# Mutating a minibinder against a bacterial DUF4252 domain-containing protein

The target was a DUF4252 domain-containing protein from bacteria.

Target sequence: MKKLLNKFILLHLLCFVFQSCNDSSIEPEEQFVQIYFKYDFRNELNTFDNTYQKDLILDGVIIVPFWLTAEEQNKIIKKANDVNFFSMPDTFNYSSDDSIAIVIDPNPGEQVLRIKFNGKDKTTIWIFYISQNDPQLNALIELRKNIISITESKPEYKRLPPANGGNL

Starting binder sequence: GKRPIRISIFYKRDKVTLAEAEAVADETFQALKAMNPTITPTDSFNEPLAGGKSVYVLDLERDV

Predicted complex (target, then binder):
């Protein structure tokens, strides 16, 4: 009886430890490029905390563990360097002198991109719409497209629930 | 059903042309359409305002 009970307790401890390791054992890859990227209405890539937030519109948001592979990080930082992201303005204003103002109803709000890499840490903020007359803003939008394409092509994104209803 | 979206471009006529305001509205529309491909134009107009300003309006609709 005591020997059988000790084996049963050890088996439960083994299963518990083994199950805990399996349930928590997928470790994030090293994030040598760290990104905070708020885009569209409520989508958010955050590799500082290794999360992704998907906007489900009527169903609110879902937040999941999420990180980038080394290859994906390399693609993003290459694009960021190609567009001189670290030298961009902190904010983009569609009009620099009040000569033009854009109002959208309903409004997706401010878009945010922060990239930290190799001792550099840059954040830029812009309004969702894009001016074709600003080459730096156009370059930023190409970087945005690159990050979205990489993020939303991943299996861990594709397993997320579909959004319920359309934004706007 | 269909839900409306309004893009309004307020501009100073001595600094910004109507064609430039229309281009800005189109860029804004294309960005919205990238989020929701069901978005389509329904109407547009330009209206003078006080103080040498105008508003160009682009009305859209989306499926819900």

All structures and effects on binding were computed, and none was measured experimentally.

## Design 1: serine 8 to methionine

This binder mutation left predicted affinity about level. Met8 kept the backbone hydrogen bond to target Val103 and also rested against that residue, without evident benefit. The starting binder remained the template for further mutation.

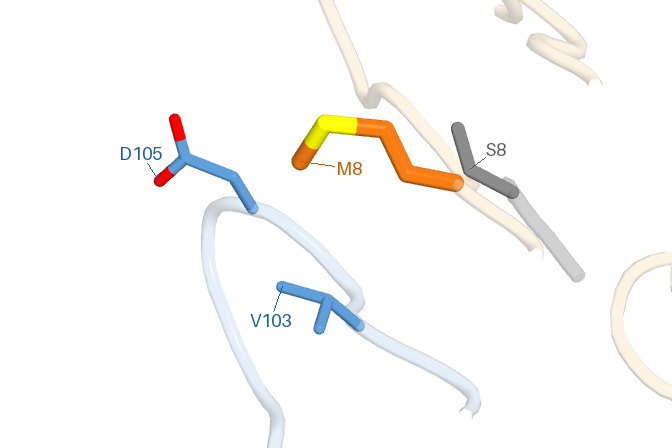
Serine 8 to methionine near target Val103 and Asp105, with the old side chain gray, the new one orange and target residues blue. Here and below, any dashes link polar atoms that lie close in one sampled model; the text counts only contacts that most of the models share.

## Design 2: lysine 12 to glutamine, lysine 15 to glutamate, aspartate 63 to asparagine

The design ranked alongside the template and was not kept. Binder positions 12 and 15 held their contacts with target Ser99, suggesting that neither required a positive charge. Binder Asn63 added a backbone hydrogen bond to target Gly166.

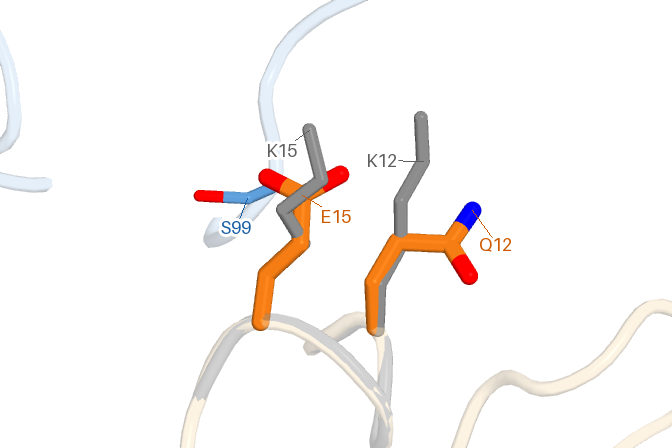
Lysine 12 to glutamine and lysine 15 to glutamate near target Ser99, with the old binder superimposed.

## Design 3: serine 8 to valine, valine 16 to glycine

The pair was predicted to diminish binding. In the template, Ser8 hydrogen-bonded to target Val103, and Val16 lay against target Ser99 and Ile100. The mutant could not be placed reliably, so its contacts offered no explanation.

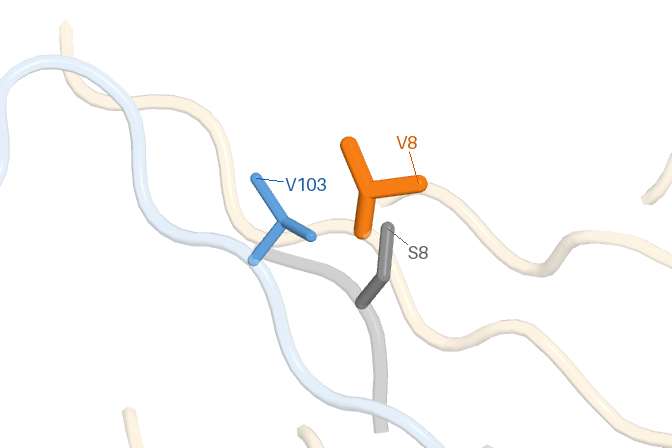
Serine 8 to valine near target Val103.

## Design 4: glutamate 27 to alanine, leucine 32 to phenylalanine

Predicted affinity rose, and this became the template. On the binder's helix, Leu32 had touched target Phe128 and Leu168, whereas Phe32 met Ile104, Pro108 and Phe128. The aromatic ring probably filled this nonpolar patch better. Binder position 27 only grazed target Gln132 in either form, though a contribution could not be excluded.

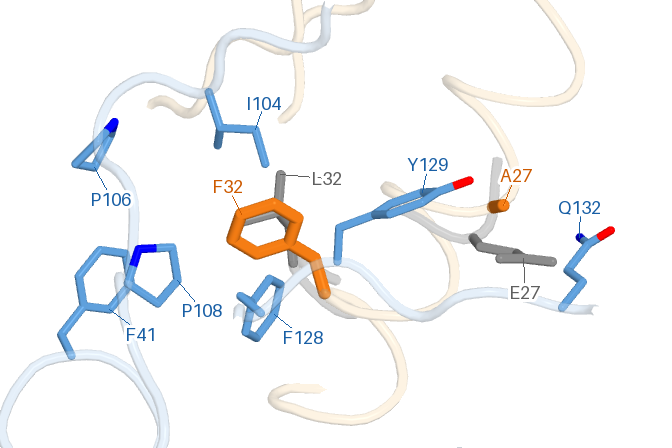
Leucine 32 to phenylalanine and glutamate 27 to alanine, with target Ile104, Pro108, Phe128 and Gln132.

## Design 5: tyrosine 11 to threonine, phenylalanine 32 to leucine

The modelled interface deteriorated. Leu32 retained only a faint contact with target Ile104, while binder position 11 was marginal before and after. Binder Ile9 and Met35 also lost target Ile100 and Phe41, respectively. Removing the ring at 32 seemed the likelier cause.

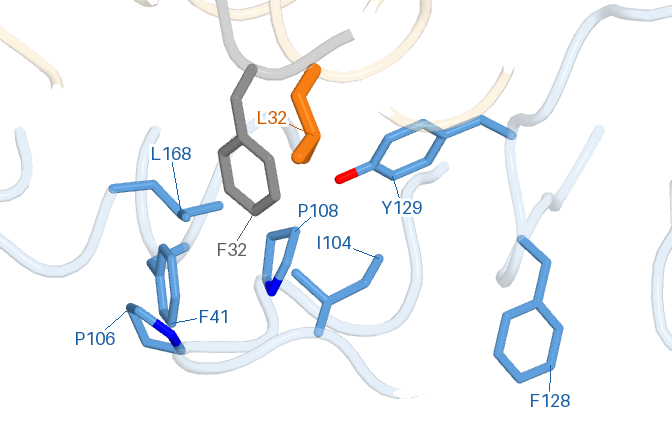
Phenylalanine 32 to leucine near target Ile104, Pro108 and Phe128.

## Design 6: serine 8 to glycine, valine 64 to arginine

This design ranked lower. The binder's terminal Val64 had nestled against target Ile57, Ala163 and Gly165, but Arg64 merely brushed Ile57. A long, charged side chain may have fitted poorly there. Gly8 kept its bond to target Val103, although glycine could have loosened the strand.

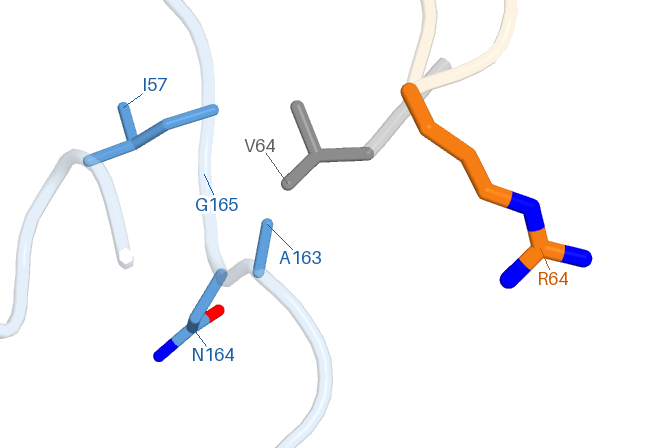
Valine 64 to arginine near target Ile57, Ala163 and Gly165.

## Design 7: arginine 6 to aspartate, isoleucine 9 to tryptophan, threonine 28 to asparagine

The result was a predicted loss. Asp6 and Trp9 kept their predecessors' partners, while Asn28 gave up target Ile104 and hydrogen-bonded to the backbone of target Tyr129. Elsewhere, some contacts formed and others broke, including binder Val24 with target Ile102. The bulky tryptophan may have disturbed the packing, but no mutation was isolated.

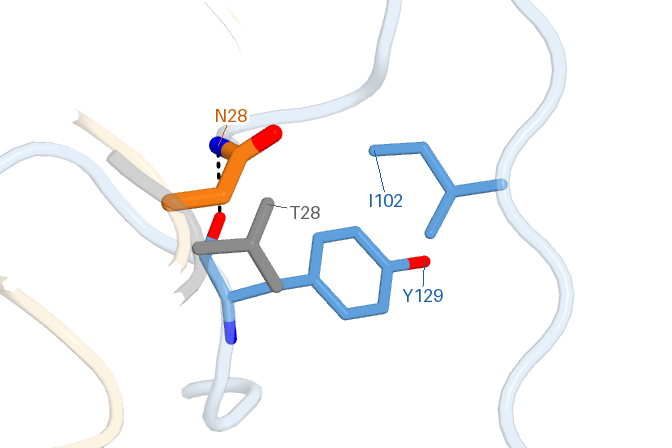
Threonine 28 to asparagine near target Ile102 and Tyr129, with the old binder superimposed.

## Design 8: valine 24 to isoleucine, phenylalanine 32 to leucine

Predicted affinity fell. Ile24 touched target Ile100 and Ile102 as valine had, but Leu32 no longer reached target Ile104. This again suggested that leucine was too small for the patch.

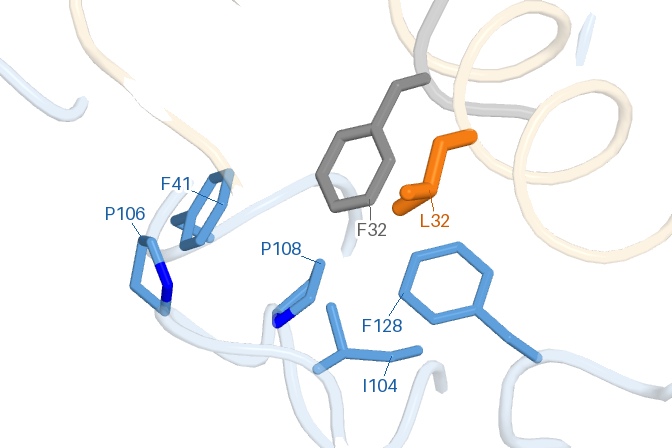
Phenylalanine 32 to leucine beside target Phe41, Ile104, Pro108 and Phe128.

## Design 9: valine 16 to lysine, asparagine 36 to aspartate, phenylalanine 45 to tyrosine

These mutations were predicted to boost binding, and all three entered the template. In a binder loop, Lys16 stayed against target Ser99 and traded contact with Ile100 for a salt bridge to Asp97. That charge pairing was a plausible source of the gain, since binder positions 36 and 45 had no stable target partners.

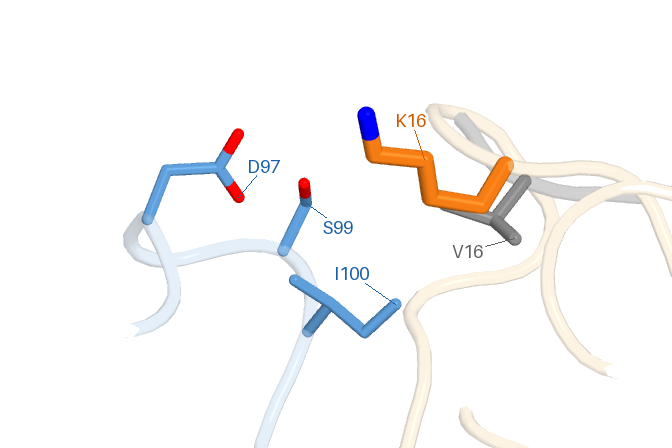
Valine 16 to lysine near target Asp97, Ser99 and Ile100.

## Design 10: lysine 16 to methionine, alanine 23 to valine, alanine 31 to aspartate

A large predicted loss followed, with no dependable placement of the binder. Met16 could not preserve the salt bridge to target Asp97, and Asp31 put a charge where alanine had met the nonpolar ring of target Phe128. Either might have hurt, as might an indirect effect from binder position 23, previously outside the interface.

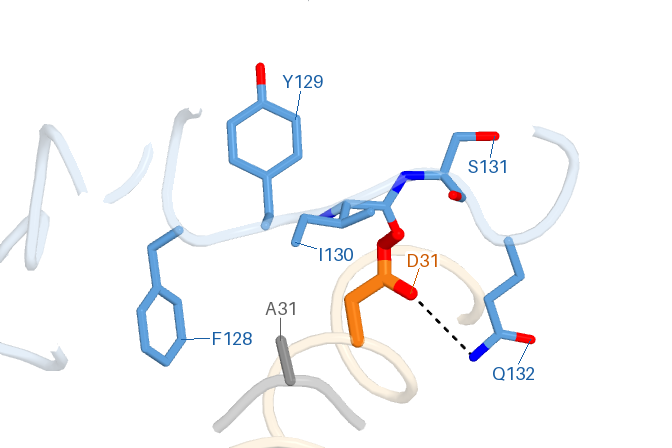
Alanine 31 to aspartate near target Phe128, Tyr129 and Ser131.

## Design 11: isoleucine 5 to valine, isoleucine 9 to leucine

The pair ranked below the template. Val5 still met target Pro106, and Leu9 still met target Ile100 and Ile102, although binder Lys16 slipped off target Ser99. The contacts explained little; isoleucine's shape may have suited this strand better.

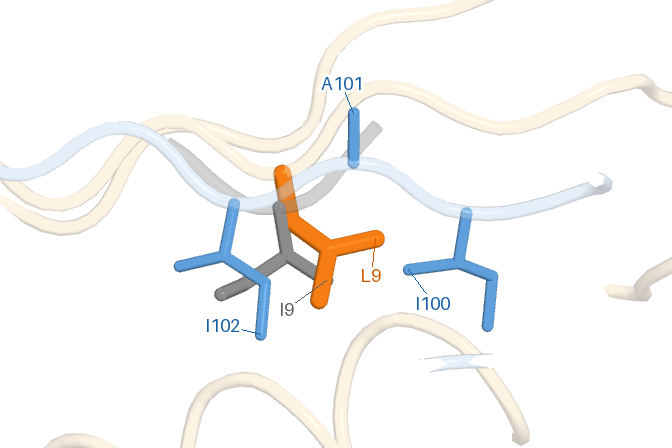
Isoleucine 9 to leucine near target Ile100, Ala101 and Ile102.

## Design 12: arginine 62 to valine

This mutation was predicted to diminish binding. Arg62, on the binder's third strand, had skimmed target Phe41 and Ile57, while Val62 made no lasting contact. Length or positive charge apparently mattered here.

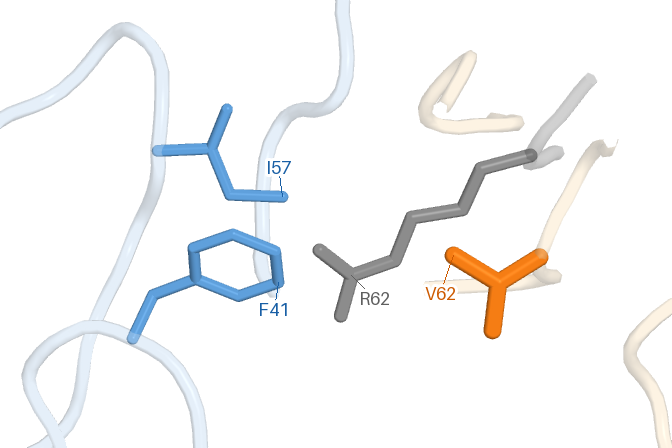
Arginine 62 to valine near target Phe41 and Ile57.

## Design 13: phenylalanine 32 to leucine, methionine 35 to leucine

The modelled interface deteriorated sharply. Leu32 lost target Phe41 and Ile104, and Leu35 lost target Phe128. The binder shifted, bringing its Asp36 and Ile39 onto target Phe41 and its Val64 off target Ile57. The two original helix residues probably anchored the binder together.

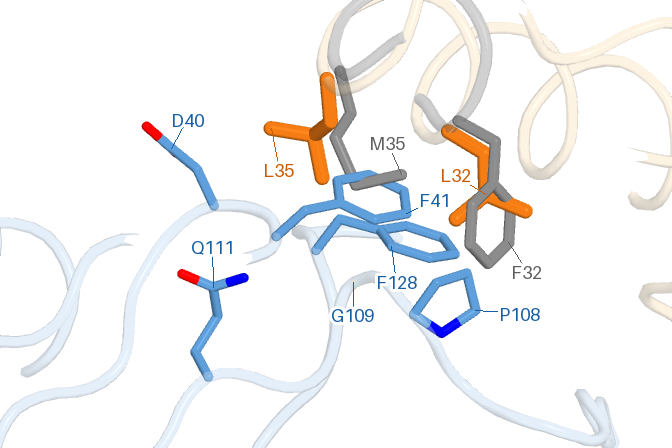
Phenylalanine 32 to leucine and methionine 35 to leucine near target Phe41, Pro108 and Phe128, with the old binder superimposed.

## Design 14: arginine 6 to methionine, serine 8 to methionine, lysine 16 to serine

Predicted binding was essentially unchanged, so the template stayed. Both methionines preserved the backbone bonds to target Asp105 and Val103. Ser16 lost the salt bridge but hydrogen-bonded to target Ser99 and touched Ile100, which may have compensated.

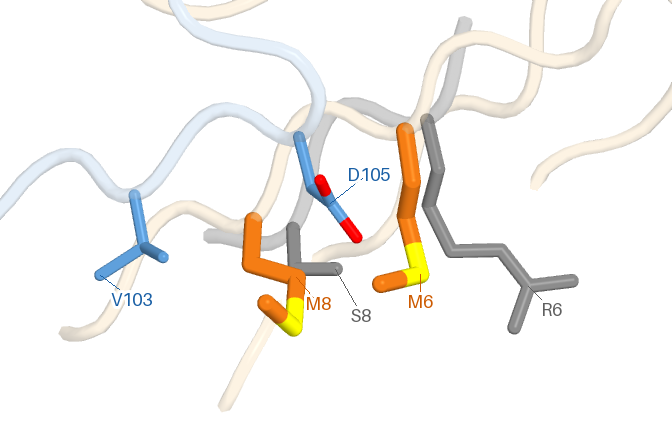
Arginine 6 to methionine and serine 8 to methionine near target Val103 and Asp105.

## Design 15: lysine 33 to histidine, arginine 62 to lysine

This design ranked higher and became the template. Lys62 settled against target Asp40 and Phe41, forming a salt bridge with Asp40, while binder position 33 remained without a stable partner. Binder Arg3 gained a salt bridge to target Asp55, and both it and binder Ile5 reached target Phe41. These contacts seemingly outweighed those lost by binder Ile5 and Lys12 with target Pro106 and Ser99.

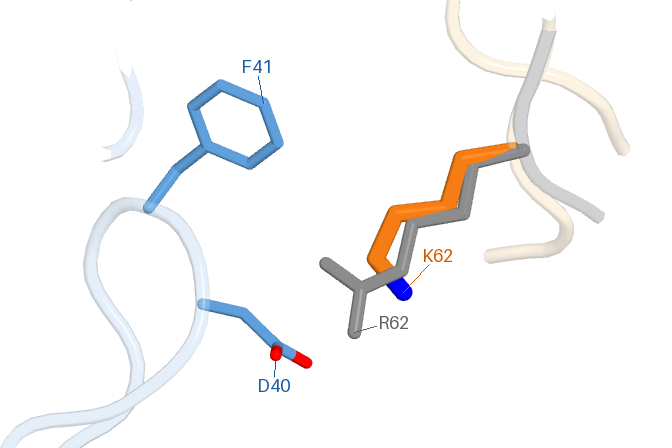
Arginine 62 to lysine near target Asp40 and Phe41, with the old binder superimposed.

## Design 16: alanine 50 to proline

Predicted affinity held about steady, and the mutation was not retained. Neither residue engaged the target from this position on the binder's second strand. A new contact between binder Pro4 and target Leu168 brought no evident advantage.

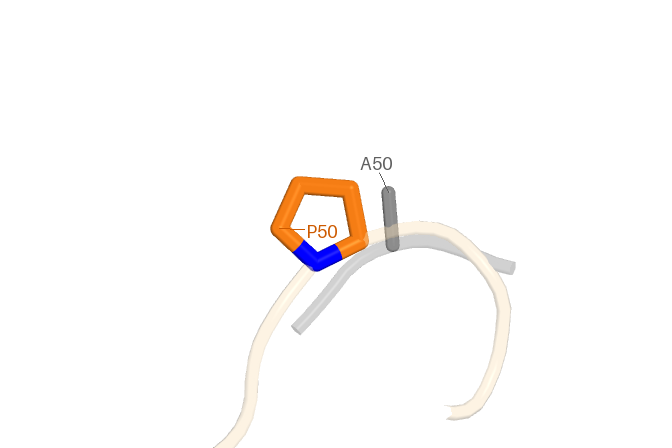
Alanine 50 to proline, with no target residue near enough to show.

## Design 17: isoleucine 7 to methionine

The mutation gave a predicted gain and was kept. Met7, on the binder's first strand, lay against target Ile104 just as isoleucine had. Farther away, binder Met35 reached target Trp126, and binder Pro37 reached target Lys145. The flexible, unbranched side chain may have let the helix settle more closely.

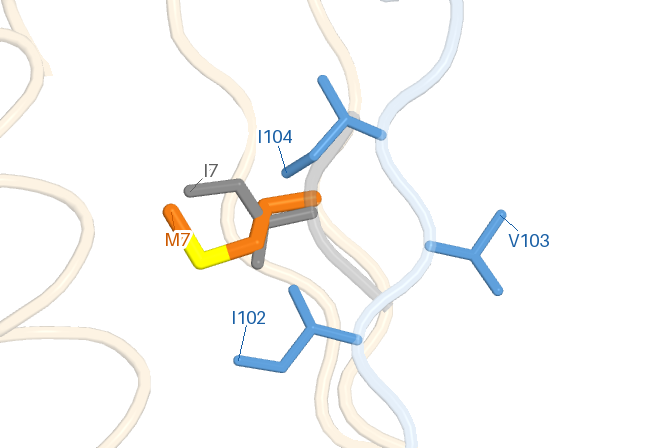
Isoleucine 7 to methionine near target Ile102, Val103 and Ile104.

## The resulting binder

Design 17 was the best overall and ranked far above the start. It carried Met7, Lys16, Ala27, Phe32, His33, Asp36, Tyr45 and Lys62.

Final binder sequence: GKRPIRMSIFYKRDKKTLAEAEAVADATFQAFHAMDPTITPTDSYNEPLAGGKSVYVLDLEKDV

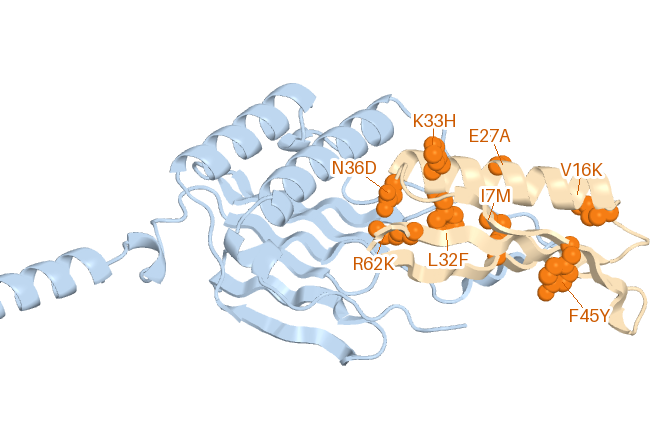
The final complex, with the target pale blue, the binder pale orange and side chains that differ from the start as orange spheres.

## What the predictions favored

The predictions favored a binder strand whose positions 6, 8 and 10 paired through the backbone with target Asp105, Val103 and Ala101. Positions 6 and 8 tolerated methionine. Nonpolar side chains accompanied this pairing, with binder Met7 against target Ile104, and binder Ile9 and Val24 against target Ile100 and Ile102.

On the helix, the preferred arrangement was aromatic Phe32 against target Ile104, Pro108 and Phe128, flanked by the binder's small Ala31 and flexible Met35. The binder's positively charged Arg3, Lys16 and Lys62 matched target Asp55, Asp97 and Asp40, respectively, although serine at 16 appeared tolerable. Binder Val64 supplied a compact nonpolar partner for target Ile57.

The predictions argued most clearly against valine at binder position 62, tested alone, and leucine at 32, which ranked lower in every combination that restored it. Aspartate at 31, arginine at 64, glycine at 8 or 16, and leucine or tryptophan at 9 also looked worth avoiding, though each was tested only alongside other mutations.